Designing a minibinder against bacterial flavodoxin

The starting design is a helical minibinder of 73 residues, modelled against a bacterial flavodoxin. Every structure and every effect on binding described here comes from computation, not experiment.

Target sequence: MKTLIIYGSNHGCAKKCAELLEENLKGEVDIVDIRKDITLDLNNYDKVVIGGSIYMGKIQKEIEEVCESYCDNLKEKKLGLFICCMNEENVEKQIKDNFPEKLILSAKVQGYFGGAFNFKDMNFFERFIIRKVFKSLANTNDKFKGIDMKKFVDMIERENIENFAKAMNEI

Starting design: NIFSEEEMDELFPAFKEYVKEIAKKMGEELAKKLTEEMIKRAFRVIMRKVEAGEVDGDIEEFVREMLREMLGQ

The predicted pose of the binder on its target:
Amino acid sequence: MKTLIIYGSNHGCAKKCAELLEENLKGEVDIVDIRKDITLDLNNYDKVVIGGSIYMGKIQKEIEEVCESYCDNLKEKKLGLFICCMNEENVEKQIKDNFPEKLILSAKVQGYFGGAFNFKDMNFFERFIIRKVFKSLANTNDKFKGIDMKKFVDMIERENIENFAKAMNEI
Amino acid sequence: NIFSEEEMDELFPAFKEYVKEIAKKMGEELAKKLTEEMIKRAFRVIMRKVEAGEVDGDIEEFVREMLREMLGQ
Repeated sequence: MKTLIIYGSNHGCAKKCAELLEENLKGEVDIVDIRKDITLDLNNYDKVVIGGSIYMGKIQKEIEEVCESYCDNLKEKKLGLFICCMNEENVEKQIKDNFPEKLILSAKVQGYFGGAFNFKDMNFFERFIIRKVFKSLANTNDKFKGIDMKKFVDMIERENIENFAKAMNEI
Repeated sequence: NIFSEEEMDELFPAFKEYVKEIAKKMGEELAKKLTEEMIKRAFRVIMRKVEAGEVDGDIEEFVREMLREMLGQ
């Protein structure tokens, strides 16, 4: 059984998540960065996992385009969907808003892999916005307490990735 | 609200510089087409999303997409 992981990311979160997922999947796994102009051939794969980072409520455009263009082929696979985002309370909304309904209904596994932020070399505006958002979230969610401006903030949900892989291995 | 009124007054000039830098990266001709009205519209969209809790770590990519749409690219 052969699995294809298709991911899209500007800043490496979905890439890191795809690599962690691959480590936990059984069988042969190929990983594709859809941000590179790559033509997909799904015929060699029994399982497909597709996902990306959410930014400002929207999944990476290239992932949206693949889901739209390959919808009929993807829905015939053993399909897993994932997103990378920081706000756990929005996961169901983010999936609903960013994947075609046909793929959501056909998917065997759906997952939320958390997020990561690289504050190194951020513009002042970006840093100010994200710092205020994290401080606001920390008032109601302990996982955001104590976050300082660092080179890299790793909030990846590794247990969720492991559970997603386990479910994918069983189908 | 996660921003004070004073913070909002300081944020627009910072956003304006930020958008101008992004537009320059996208191309000198595109940067010349950018108007203050476009920057104000982009600011309102971003701040609305921030207040709704829809922020992630790639604000620049979102700005690039907004500029493409507003400038017909």

The binder's opening loop and first helix lay Phe3, Leu11, Ala14, Phe15 and Tyr18 along a largely hydrophobic target helix bearing Phe124, Phe125, Phe128 and Ile129. The binder's third helix meets the target's Met56, Phe125 and Ile129. The following loop and fourth helix sit against the target's Tyr55 and Met56 and reach its polar residues Asn10 and His11. Salt bridges join binder Glu7 to target Lys132 and binder Glu65 to target Lys61.

1. What happens with isoleucine in place of the binder's Phe15? The design scores far below the start. Phe15 rests against the target's Phe125, and with isoleucine the binder cannot be placed reliably. A smaller, branched side chain is probably a poor substitute for one aromatic ring meeting another. The starting design remains the current lead.

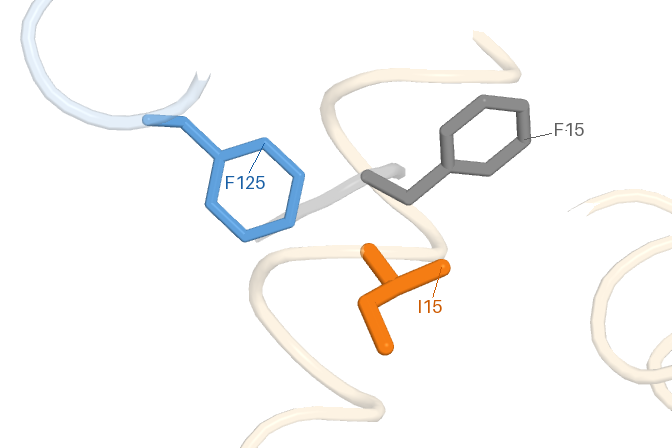
Isoleucine (orange) in place of the binder's Phe15 (gray), beside the target's Phe125 (blue). In every panel, a dashed line is a polar contact in that particular model; the description keeps to bonds found in a majority of the models.

2. How about leucine in place of Ile2, together with valine in place of Ile46? Predicted binding is improved, and this becomes the current lead. Binder residue 2 shifts from the target's Ser136 to its Lys132, whose long carbon chain may suit leucine. In the third helix, the shorter Val46 keeps target Phe125 but gives up target Met56. Neither mutation can be credited separately.

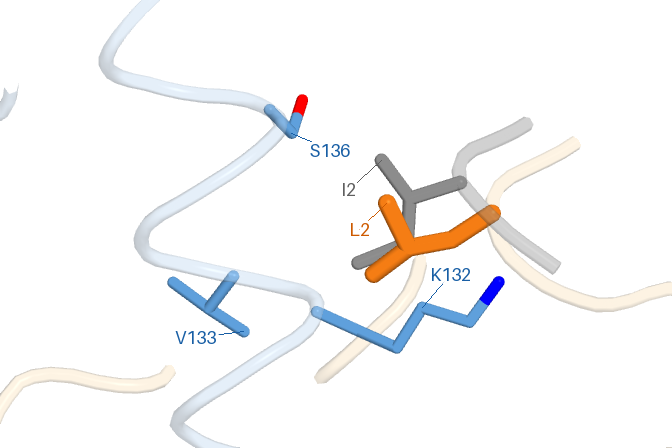
Leucine in place of Ile2, with the target's Lys132, Val133 and Ser136.

3. Suppose we put glycine in place of Glu21 and tyrosine in place of Val50? The design ranks far lower, with no dependable bound structure. In the current lead, Glu21 hydrogen-bonds to the target's Asn123, and Val50 lies against its Ile129. Glycine cannot make that side-chain bond and may loosen the first helix, while tyrosine may be too bulky for the valine's space.

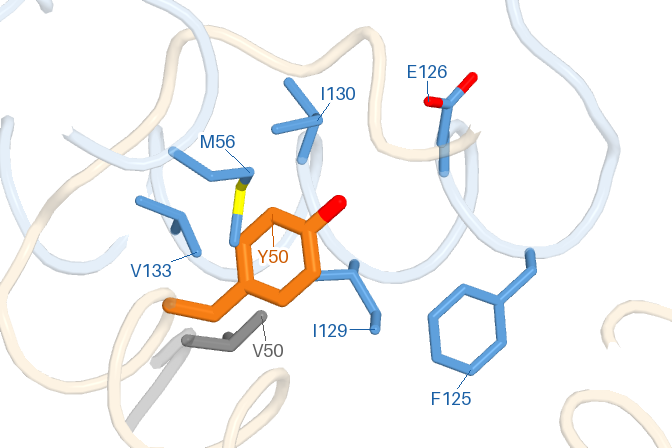
Tyrosine in place of Val50, near the target's Met56, Phe125, Ile129 and Val133.

4. What would you expect from tryptophan in place of Leu11 and glutamate in place of Phe15? Predicted binding is much weaker, and the binder's position becomes uncertain. Both original residues touch the target's Phe125, and Leu11 also reaches its Phe128 and Ile129. An oversized ring, a charge against this oily surface, or both could be responsible.

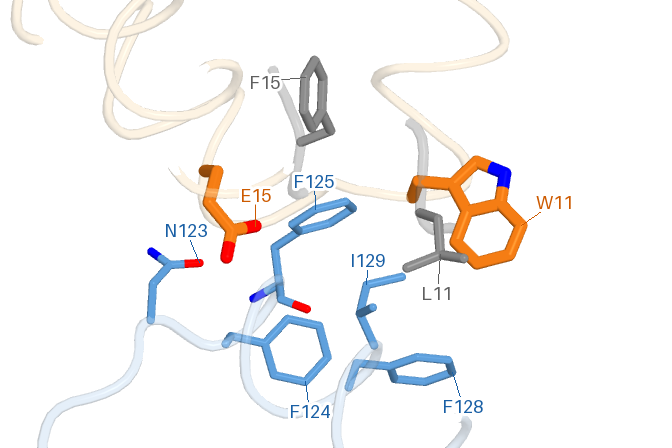
Tryptophan in place of Leu11 and glutamate in place of Phe15, laid onto the earlier pose beside target Phe125, Phe128 and Ile129.

5. Where does aspartate in place of Glu61, in the fourth helix, leave us? It scores below the current lead. Both acids hydrogen-bond to the target's Asn10 and lie against its Asn10 and Tyr55, and the shorter aspartate even adds a bond to target Gln60. These contacts do not explain the drop.

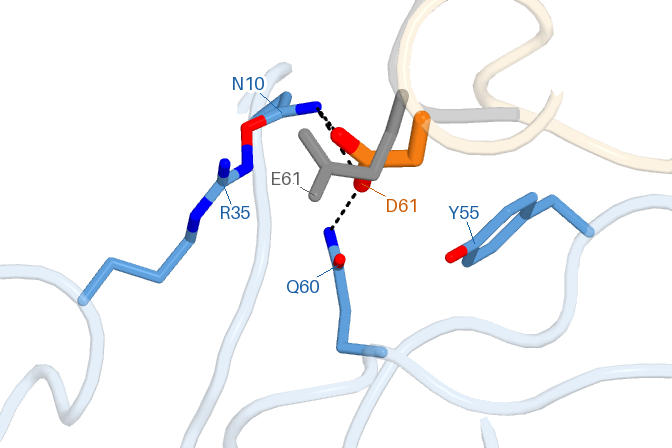
Aspartate in place of Glu61, with the target's Asn10, Tyr55 and Gln60.

6. What do phenylalanine in place of Tyr18 and glycine in place of Asp58 do together? The pair is predicted to be advantageous and is carried forward. Phe18 stays against the target's Asn123, Phe125 and Glu126, losing the hydrogen bond to the last. Gly58 surrenders bonds to target Asn10 and His11, but removes a negative charge near target Glu126, plausibly easing repulsion. Meanwhile, binder Glu61 picks up a bond to target His11, and binder Ile59 reaches target Met56.

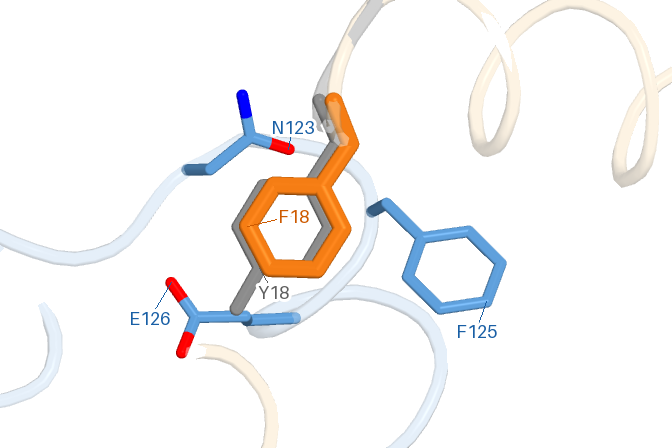
Phenylalanine in place of Tyr18, with the target's Asn123, Phe125 and Glu126.

7. And asparagine in place of Phe18, with leucine in place of Val50? Predicted binding is sharply reduced, and no trustworthy complex emerges. Asparagine removes the ring lying against the target's Phe125, while leucine may crowd the spot where valine meets its Ile129. We cannot separate the two effects.

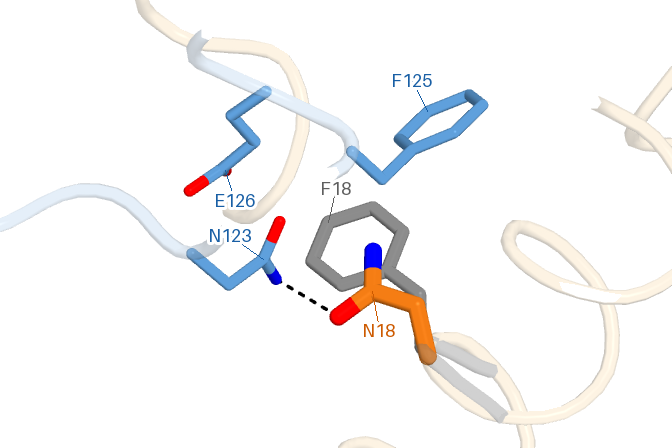
Asparagine in place of Phe18, beside the target's Asn123, Phe125 and Glu126.

8. What if the only mutation is aspartate in place of Phe18? The design ranks lower. Aspartate still touches the target's Asn123 and bonds to the backbone of its Phe125, but the ring's packing against target Phe125 and Glu126 is gone. Binder Glu21 and Glu61 also lose their respective bonds to target Asn123 and His11. The new bond apparently cannot repay these losses.

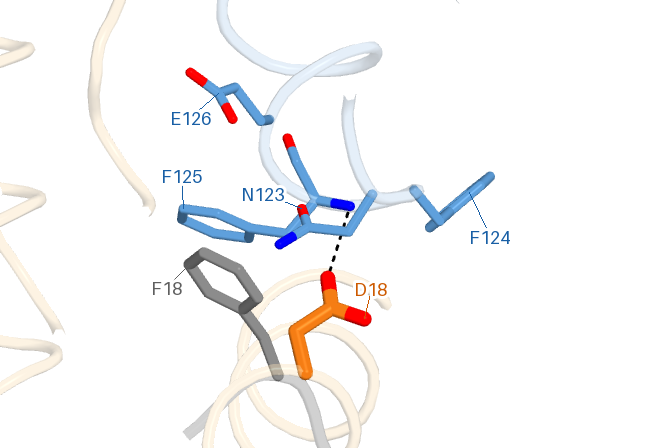
Aspartate in place of Phe18, with target residues Asn123 through Glu126.

9. How does the binder fare with histidine in place of Phe3 and alanine in place of Glu61? It scores far below the current lead and has no reliable placement. Phe3 had covered the target's Phe128, Ile129 and Lys132, while Glu61 had bonded to its Asn10 and His11. Histidine is more polar than phenylalanine and alanine's side chain cannot hydrogen-bond, so two separate anchors probably suffer at once.

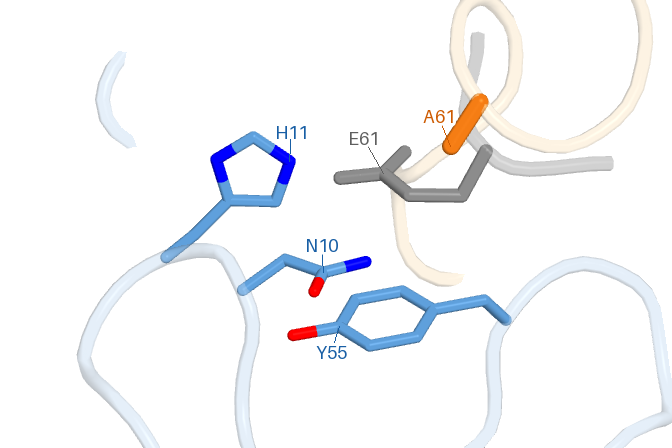
Alanine in place of Glu61, near the target's Asn10, His11 and Tyr55.

10. What follows from isoleucine in place of Phe15 alongside alanine in place of the binder's Gly57? The combination is predicted to be severely damaging, leaving the bound arrangement unresolved. The glycine only grazes the target's Ile130. Since isoleucine alone caused a large drop earlier, losing the ring beside target Phe125 could suffice, and we learn little about alanine.

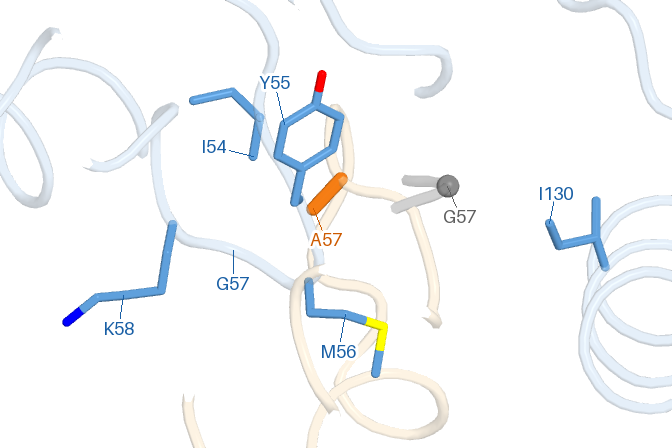
Alanine in place of binder Gly57, laid onto the earlier pose near target Tyr55, Met56 and Ile130.

11. What is the effect of glutamine in place of both Glu54 and Glu65? Predicted binding is essentially unchanged, and the current lead stays. Binder residue 54 loses a backbone hydrogen bond to the target's Gly57. Gln65 still leans on target Lys61 but, being neutral, forms no salt bridge. Neither lost interaction seems to carry much weight.

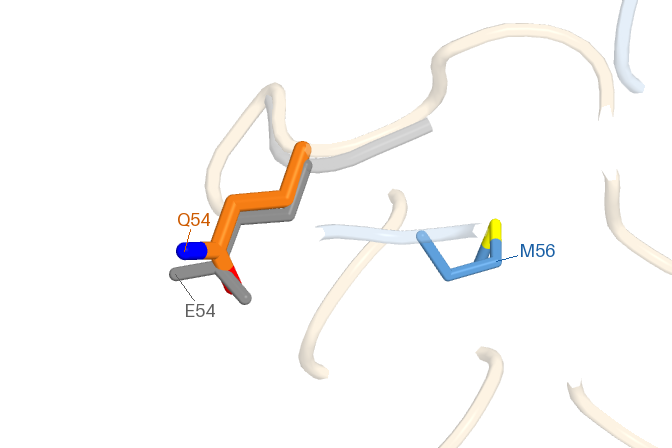
Glutamine in place of Glu54, beside the target's Met56.

12. Which way do histidine in place of Phe18 and leucine in place of Glu60 move the design? It ranks lower. His18 keeps only the target's Asn123, letting go of its Phe125 and Glu126. Leu60 preserves a backbone bond to target Glu126 and replaces a like charge with packing. Any benefit there seems outweighed by the loss of phenylalanine.

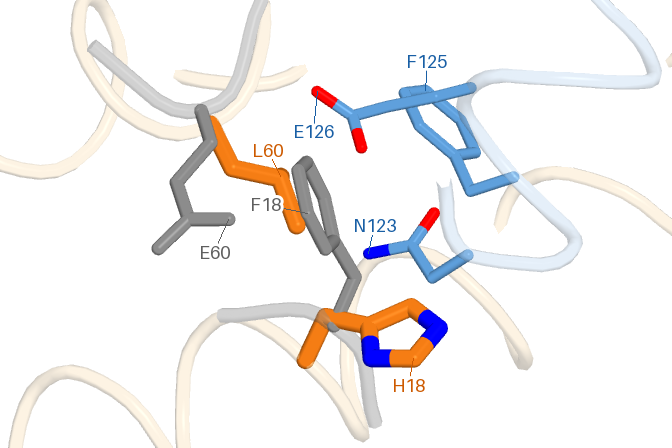
Histidine in place of Phe18 and leucine in place of Glu60, with target Asn123, Phe125 and Glu126.

13. What about glycine in place of Phe18 and tyrosine in place of Glu60? Predicted binding is weaker. Gly18 scarcely reaches the target's Phe125, and Tyr60 simply retains the backbone bond to its Glu126. Nearby packing rearranges, and binder Glu21 loses its bond to target Asn123. The missing ring is again a likely cause, perhaps compounded by glycine's flexibility in a helix.

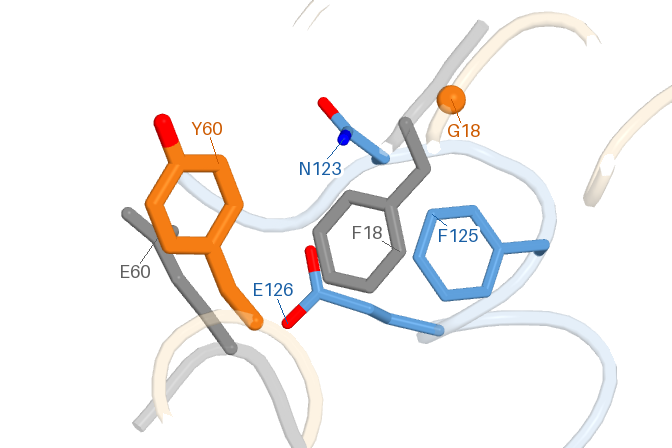
Glycine in place of Phe18 and tyrosine in place of Glu60, with target Asn123, Phe125 and Glu126.

14. Suppose histidine in place of Phe3 comes with asparagine in place of Glu60? This design scores below the current lead. His3 holds on to the target's Lys132 but leaves its Phe128 and Ile129, and binder Glu7 also slips off that Phe128. Asn60 keeps the backbone bond to target Glu126, so lost hydrophobic cover is the likelier explanation.

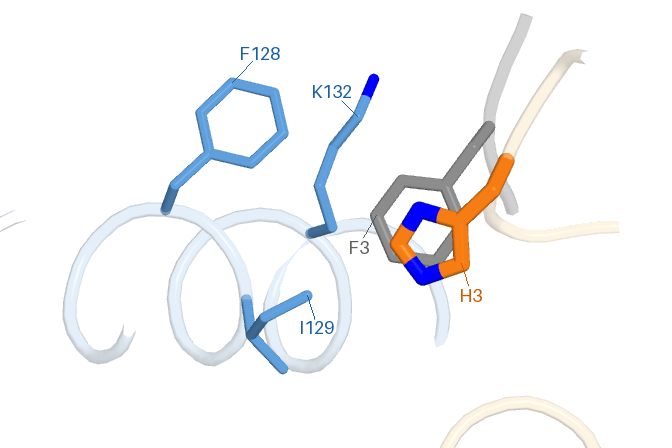
Histidine in place of Phe3, with the target's Phe128, Ile129 and Lys132.

15. What does valine in place of the binder's Gly57 do? Predicted binding is stronger, making this the current lead. Where glycine only brushed target Ile130, valine nestles among the target's Met86, Phe117, Met122 and Phe134. Next door, binder Asp56 gains hydrogen bonds to the backbone of target Met86 and Asn87. Filling this hydrophobic pocket, together with those bonds, appears to outweigh some packing lost at target Phe125 and Ile129.

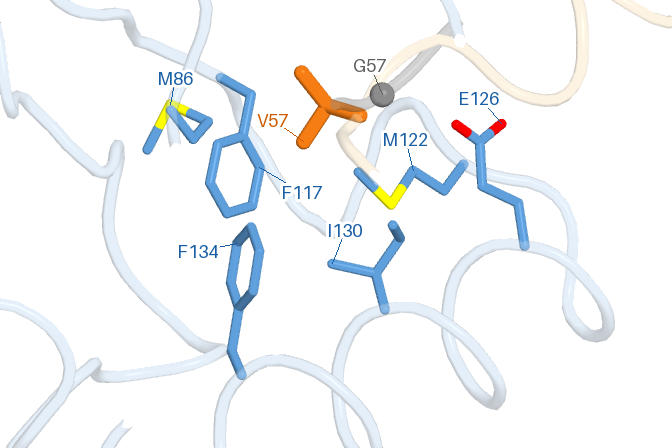
Valine in place of binder Gly57, among the target's Met86, Phe117, Met122 and Phe134.

16. How do leucine in place of Ala14 and phenylalanine in place of Val57 compare? Predicted binding is reduced. Leu14 touches the target's Phe124 and Phe125, just as alanine does. Phe57 keeps target Met86 and Phe117 but trades its Met122 and Phe134 for its Gly115, while the binder's loop loses bonds to target Asn87 and Glu126. The ring may be too large for the pocket, though neither mutation is tested alone.

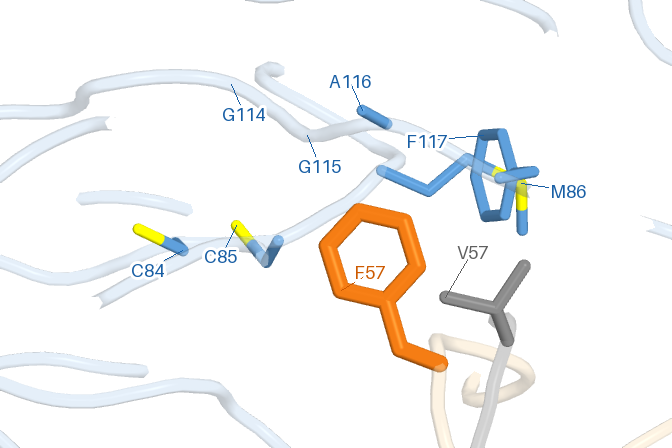
Phenylalanine in place of Val57, with the target's Met86, Gly115 and Phe117.

17. What comes of methionine in place of Ala14 and aspartate in place of Glu61? The design ranks higher, and both mutations are kept. The long, flexible Met14 reaches the target's Phe128 as well as its Phe124 and Phe125. Asp61 bonds to target Asn10 and His11, where the glutamate it replaces bonds only to the former. Aspartate alone scored lower earlier, so either methionine supplies the gain or the altered loop now suits the shorter acid.

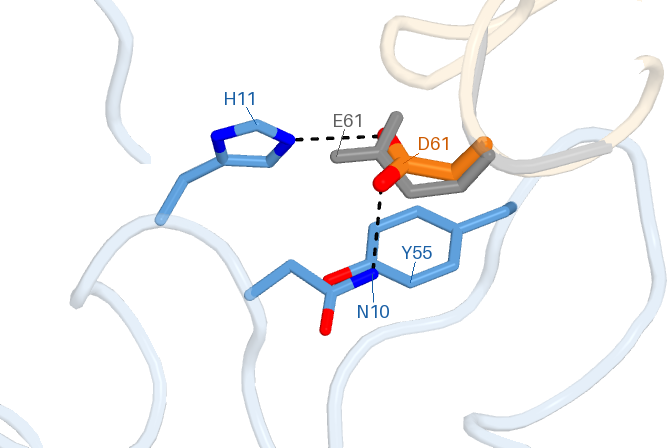
Aspartate in place of Glu61, beside the target's Asn10, His11 and Tyr55.

This last design is the best overall, scoring far above the start with a confidently predicted interface. It carries Leu2, Met14, Phe18, Val46, Val57, Gly58 and Asp61.

Final design: NLFSEEEMDELFPMFKEFVKEIAKKMGEELAKKLTEEMIKRAFRVVMRKVEAGEVDVGIEDFVREMLREMLGQ

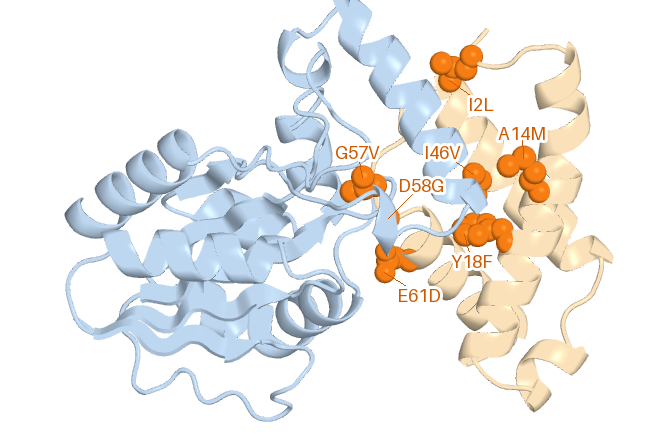
The final complex, with the target pale blue, the binder pale orange and side chains that differ from the start as orange spheres.

So what does this target want from a binder? The predictions favor hydrophobic cover along its helix from Phe124 to Ile129, supplied by phenylalanines at binder positions 3, 15 and 18, with leucine at 11 and methionine at 14. They also favor a compact hydrophobic side chain, valine, at binder position 57, in the pocket lined by target Met86, Phe117, Met122 and Phe134. Around it, the highest-ranking design has Asp56 bonding to the target's backbone, glycine at 58, and an acid at 61 facing target Asn10 and His11.

The predictions argue against trading those binder phenylalanines for smaller or polar residues, even when a hydrogen bond is gained. Less certainly, because the mutations came in pairs, they discourage extra bulk at binder positions 11 and 50, an aromatic ring at 57, and stripping the hydrogen-bonding side chains from 21 and 61.